Designing a minibinder against septicolysin

The target is septicolysin from Candida, possibly a single domain of it.

Target sequence: MKLASALKLRSNLDKQLSELIRTITSGLVVQEGMTKPNPDENYSKYIAKLAELEKLIVNINYTNIQTIVHFKDRDVSISELILLKKEITEIVNIVDSILRESEESKIDDVNDIKMVSVVDRDKYQERLEAAKEEKLAIEMILEEANWGFDLRGY

Starting binder: GPHRERILPLLKELIEAFEGGASYEDLVERAKELVAVADEKDTEKSKRLSNYFRILLDNFEDVAKKPESAEAARPRLARAMAYILRAVQQ

The predicted pose of the binder on its target:
Amino acid sequence: MKLASALKLRSNLDKQLSELIRTITSGLVVQEGMTKPNPDENYSKYIAKLAELEKLIVNINYTNIQTIVHFKDRDVSISELILLKKEITEIVNIVDSILRESEESKIDDVNDIKMVSVVDRDKYQERLEAAKEEKLAIEMILEEANWGFDLRGY
Amino acid sequence: GPHRERILPLLKELIEAFEGGASYEDLVERAKELVAVADEKDTEKSKRLSNYFRILLDNFEDVAKKPESAEAARPRLARAMAYILRAVQQ
Repeated sequence: MKLASALKLRSNLDKQLSELIRTITSGLVVQEGMTKPNPDENYSKYIAKLAELEKLIVNINYTNIQTIVHFKDRDVSISELILLKKEITEIVNIVDSILRESEESKIDDVNDIKMVSVVDRDKYQERLEAAKEEKLAIEMILEEANWGFDLRGY
Repeated sequence: GPHRERILPLLKELIEAFEGGASYEDLVERAKELVAVADEKDTEKSKRLSNYFRILLDNFEDVAKKPESAEAARPRLARAMAYILRAVQQ
């Protein structure tokens, strides 16, 4: 299967495990005379799905470490590119916060003491756009890689 | 295939609207339509296209929220749309 399909399957297995937990825990005490859930069957289904999920996670992690893609004149693993995306996202967030907290509406005089911004807003706007451009480039490469490579077994 | 034949014209119309200076609110609505059409099928190809269109939608929504950034954002949005168009045509 494609790596992207494996990632979707992981998400679906997580959802199914959560649904099984709710089914198991909500059906343990029932009205007398009502049809009983079978907790042993649901427990067995849960254990089988949990084992399937764990094996899938190992294979996804193995594939992400072993698969090399090209980014900005260097070769990196999918795992490294995911971490670079996380880093650039945090840079976007902090630069956006600096710009938001230095808006003219945040600058109020305090008891006739003039308040001023210490932020060069043009510089930080340029930083924000550069970070968003890098984030978008990483997202496109990751999506291409997720559909371009097959899941590998450990 | 037939599903790609629906998506490709809508994507080209979005690109033409962008190049013609359409509002980012209009571009958001056009991107939502592309996501909805891609989501009609549960194939690997349709899911790939939906993810590309969601990335584009998020970027249009970001610019719509901060109109002062619109001019600065145009080069990265143009590159993203060119990339996605190439992906759809394959």

All structures here are computer models, and every effect on binding is predicted from them rather than measured.

1. What does D62->L, in the binder's helix 3, do to the starting design? Prediction: affinity is lower. D62 forms a salt bridge with target K132, whereas the leucine mutant cannot be placed reliably on the target. Leucine has no charge to offer the lysine, which probably explains the loss. The starting sequence remains the working design.

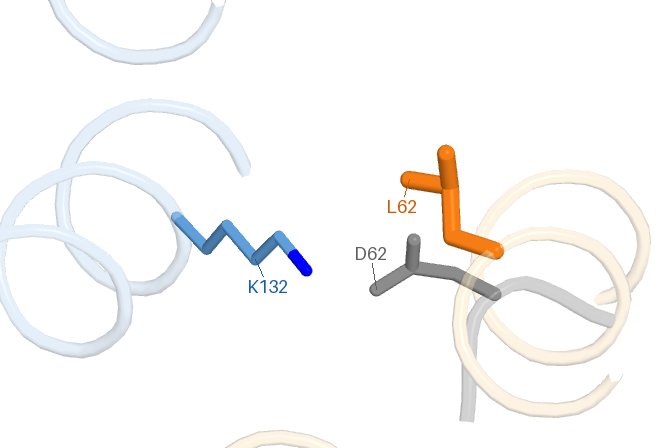
D62->L near target K132, with the old side chain gray, the new one orange and target residues blue. The close-ups each come from a single predicted structure, whose polar contacts are dashed; some don't hold up in repeat predictions, and the text doesn't count them.

2. How does I55->L + S69->R, spanning helices 3 and 4, compare? Prediction: the mutant comes out ahead. I55 rests against target E139, while L55 also reaches the hydrophobic L136 and M140. S69 only grazes target Q125, but R69 forms a salt bridge with D96 and lies against L128, despite the like charge of nearby K132. Binder A80 also gains contact with target M140. Either mutation could be responsible, and both enter the working design.

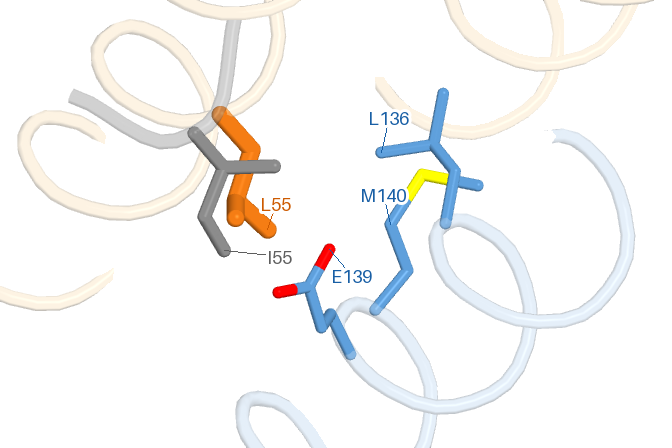
I55->L with target L136, E139 and M140.

3. What follows from N51->H + D62->Y, both in helix 3? Prediction: a large loss. In the working design, N51 hydrogen-bonds to target E143 and D62 pairs with target K132. With rings replacing these small polar side chains, no dependable binding arrangement emerges. Losing either interaction could matter, and neither mutation is kept.

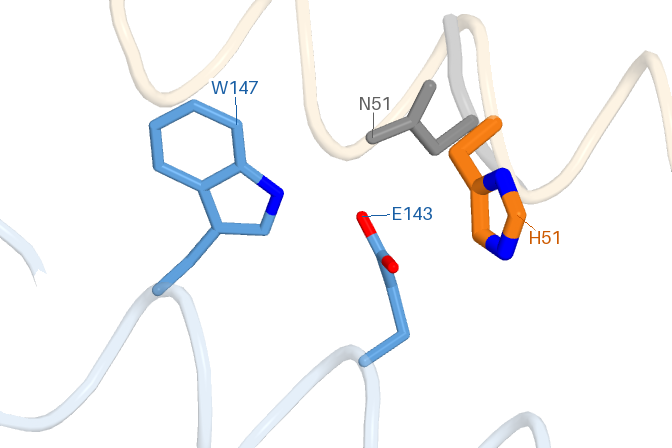
N51->H with target E143 and W147.

4. What about L55->E in helix 3? Prediction: affinity is much lower. L55 sits against target L136, E139 and M140, but the model cannot settle on a complex for E55. Glutamate would bring a negative charge beside E139 and onto a hydrophobic patch, both likely to be costly. Leucine stays.

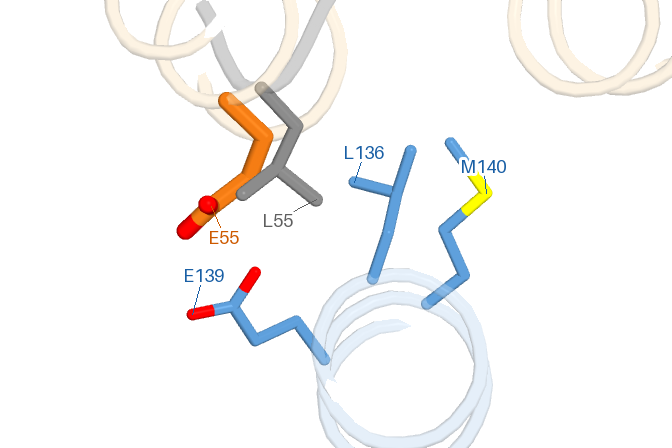
L55->E with target L136, E139 and M140.

5. How does A73->E, in helix 4, fare? Prediction: it falls far behind the working design. A73 only brushes target E129, and the mutant's position on the target is uncertain. A longer, acidic side chain may repel E129 or crowd its surroundings, so even a lightly contacting site can be restrictive. Alanine is retained.

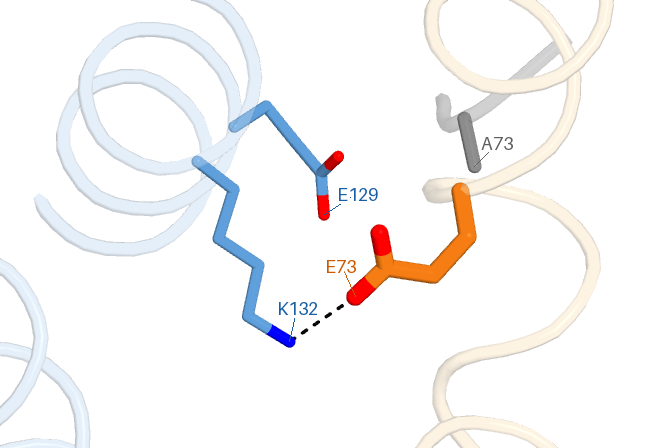
A73->E with target E129 and K132.

6. What happens with R76->Q + A80->R in helix 4? Prediction: affinity drops sharply. R76 lies along target E129, K132, E133 and L136, forming a salt bridge with E129, while Q76 makes no lasting contact. A80 touches target L136 and M140; R80 keeps M140 and pairs with E143, but the binder sits differently. The new salt bridge apparently cannot make up for the disruption, and the mutant is dropped.

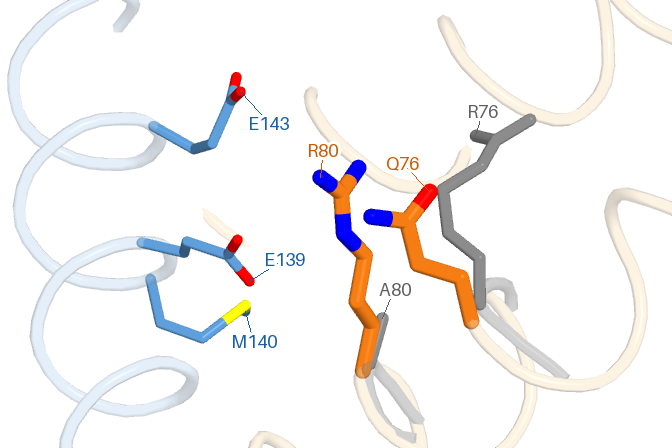
R76->Q + A80->R with target E139, M140 and E143, the old binder overlaid on the new pose.

7. Where does A73->Y + R76->S, also in helix 4, land? Prediction: far behind. No trustworthy complex is obtained. Serine is too short to reproduce R76's broad contact and cannot form its salt bridge with target E129, while tyrosine adds bulk where A73 just meets that glutamate. Either could be the cause, and the working design stands.

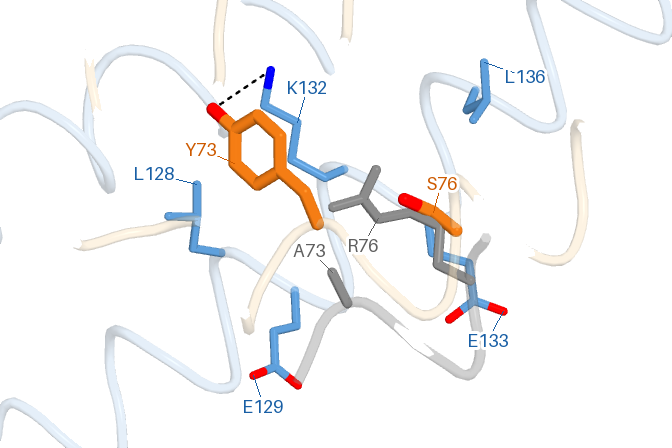
R76->S + A73->Y with target L128, E129, K132, E133 and L136.

8. What is the effect of A73->D alone? Prediction: a large loss of affinity. Alanine's faint contact with target E129 gives way to a complex that cannot be modelled with confidence. Aspartate fails as the longer glutamate does, suggesting charge repulsion, although both are also bigger than alanine. A73 stays.

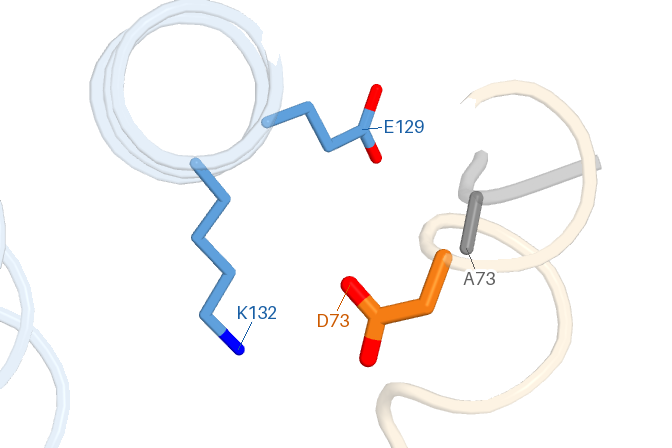
A73->D with target E129 and K132.

9. What does E44->K + Y52->L in helix 3 do? Prediction: affinity is about the same. K44 touches target K2 and W147 as E44 does, and L52 keeps tyrosine's contacts with M140 and E143. Binder R48 gains a salt bridge with target E144, while binder Y83 trades its hydrogen bond to E144 for simple contact. The mutations may be individually neutral or may cancel out, and neither is carried forward.

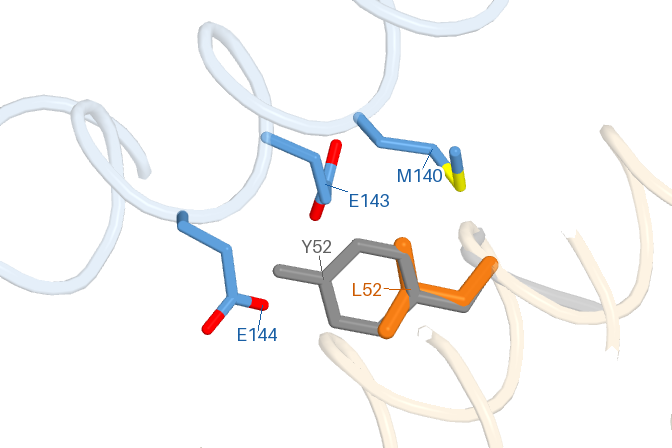
Y52->L with target M140, E143 and E144.

10. How does N59->T + D62->E, in helix 3, perform? Prediction: affinity is much lower. N59 rests against target L136, which T59 scarcely reaches. E62 preserves the salt bridge with target K132 and adds close contact with it. Weaker packing at 59 or the extra length at 62 may be responsible, but the contacts hardly explain so large a loss. Both mutations are discarded.

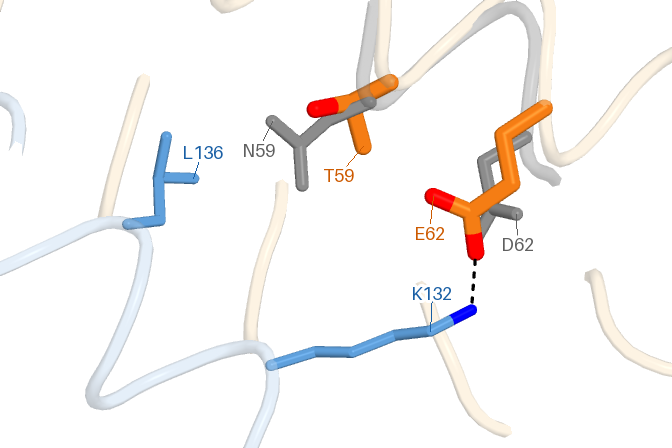
D62->E + N59->T with target K132 and L136.

11. What comes of L55->F + Y83->F, in helices 3 and 4? Prediction: the mutant comes out behind. F55 keeps leucine's contacts with target L136, E139 and M140. F83 still touches M140 but lacks the hydroxyl that bonds to E144. Binder A72 gains contact with target Q125, yet binder N59, R76 and A80 all lose L136. The ring at 55 may push these neighbors away, though the missing hydrogen bond could also contribute. The working design is unchanged.

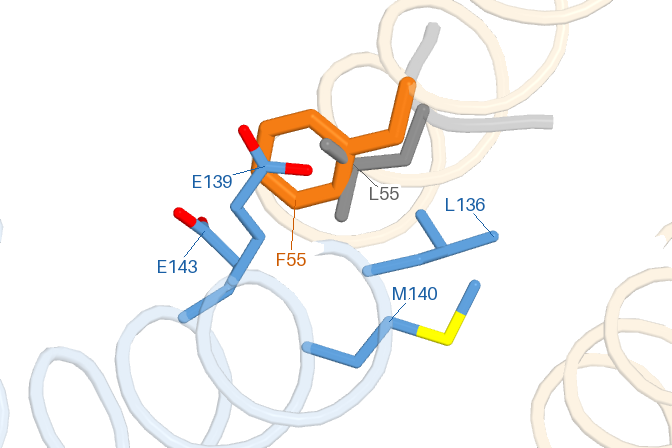
L55->F with target L136, E139, M140 and E143.

12. What about A73->E + R76->Y in helix 4? Prediction: a large loss. The binder has no well-defined placement. The mutant gives up R76's salt bridge to target E129 and puts an acid where A73 skims that same residue. Since A73->E is very damaging alone, this says little about tyrosine at 76. Neither is adopted.

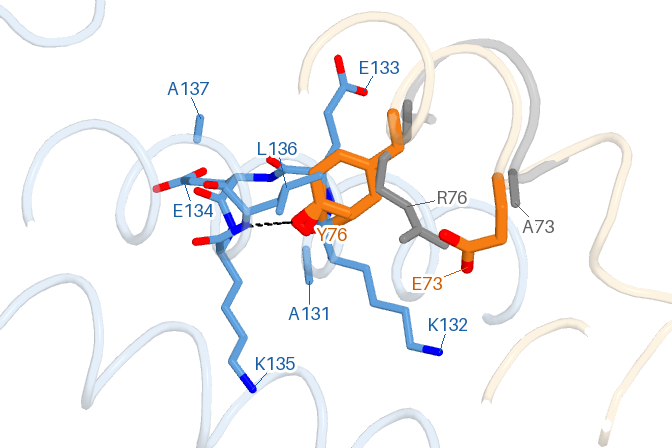
R76->Y + A73->E with target A131, K132, E133, E134, K135, L136 and A137.

13. How does E44->M, in helix 3, compare? Prediction: affinity is lower. Both side chains lie against target K2 and W147, so the contacts do not explain the difference. Glutamate's charge might suit K2, but lysine at 44 causes no net loss alongside Y52->L, leaving that explanation uncertain. E44 remains.

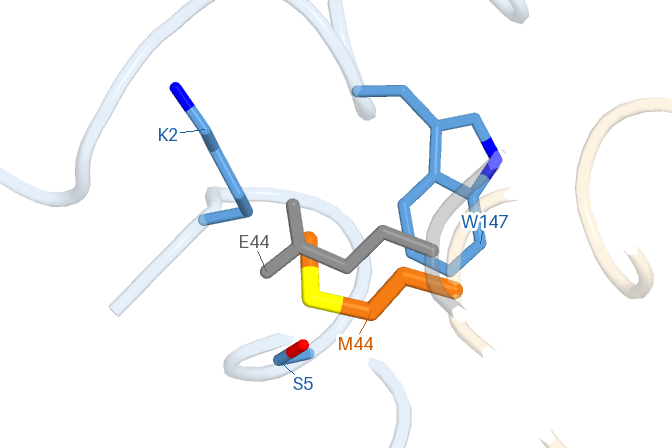
E44->M with target K2, S5 and W147.

14. What does R48->K in helix 3 bring? Prediction: a gain in affinity. R48 leans on target W147; K48 keeps that contact and adds a salt bridge with E144. The charge is unchanged, so lysine's shape probably positions it better for the glutamate in this setting. K48 joins the working design.

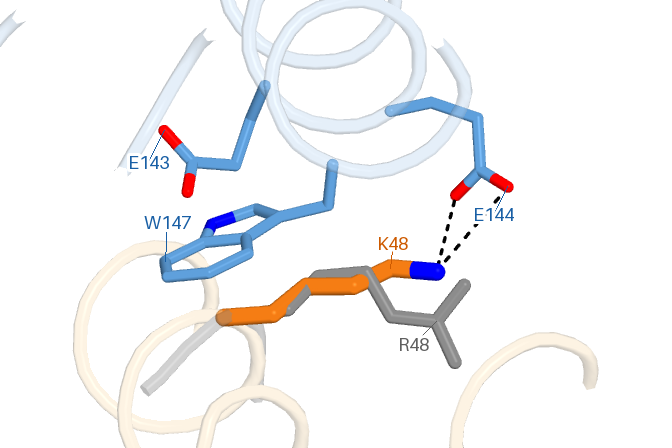
R48->K with target E143, E144 and W147.

15. What happens with Y52->L on its own? Prediction: it comes out ahead. Y52 touches target M140 and E143 and, in the current working design, hydrogen-bonds to E144. L52 gives up that bond but keeps the other contacts. A compact hydrophobic side chain may fit better by M140, or leave E144 freer for binder K48. The even result in mutant 9 involves both E44->K and R48, so either could account for the difference. L52 is carried forward.

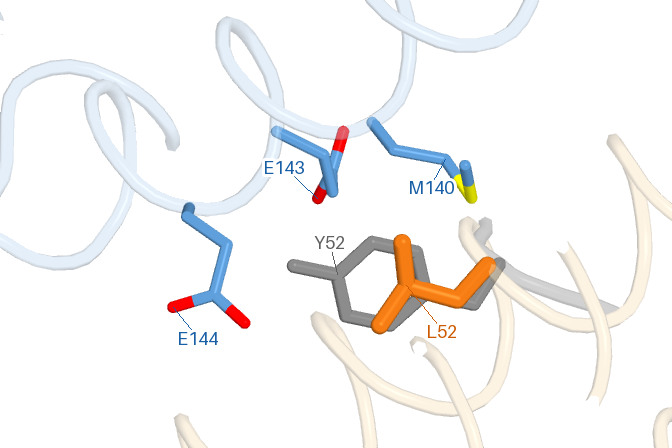
Y52->L with target M140, E143 and E144.

16. How does L52->H + R76->M, in helices 3 and 4, fare? Prediction: affinity is lower. H52 keeps target E143 and hydrogen-bonds to E144, but loses leucine's contact with M140. M76 still lies along target K132, E133 and L136, shedding both arginine's like-charge encounter with K132 and its salt bridge to E129. Binder R69 leaves target D96 and L128 for E129 and K132, while binder K66 switches from target E103 to D96. These new pairings apparently do not compensate, and neither mutation is kept.

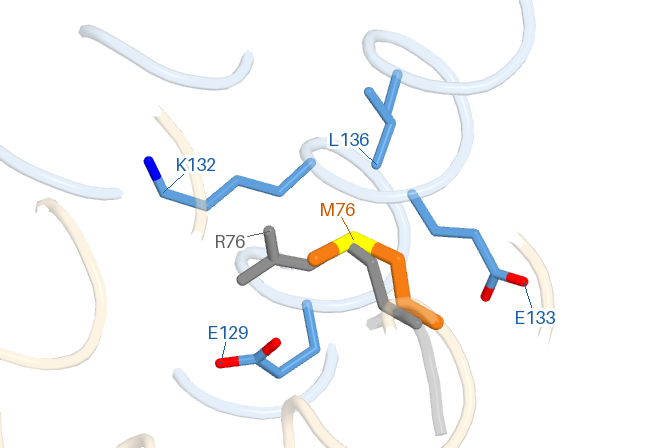
R76->M with target E129, K132, E133 and L136.

The best design overall is mutant 15, which carries R48->K + Y52->L + I55->L + S69->R. Its predicted affinity is much higher than the starting design's, and its interface is modelled with confidence.

Final binder: GPHRERILPLLKELIEAFEGGASYEDLVERAKELVAVADEKDTEKSKKLSNLFRLLLDNFEDVAKKPERAEAARPRLARAMAYILRAVQQ

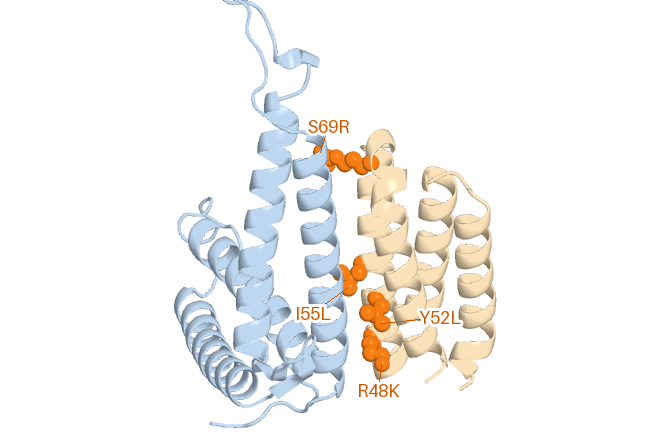
The final complex, with the target pale blue, the binder pale orange and side chains that differ from the start as orange spheres.

The predictions favor a binder that covers the target's L136 and M140 with modestly sized side chains: leucines at 52 and 55 and alanine at 80, flanked by N59 and Y83. Around this patch, they favor positive charges facing the target's acids, with binder K48 at E144, R76 at E129, R79 at E133, R69 at D96 and K66 at E103. Binder D62 supplies a negative partner for target K132, N51 hydrogen-bonds to target E143, and binder E44, K47 and K48 cover target W147. Several of these assignments rest on modelled contacts or paired mutations, with K47, K66 and R79 never varied.

The clearest things to avoid are acids at binder positions 55 and 73, leucine at 62 and methionine at 44. Every mutant that replaces R76 also loses predicted affinity, though each carries a second mutation. Fit appears to matter as much as charge, since an added salt bridge or hydrogen bond can come with a predicted loss when the surrounding contacts are disturbed.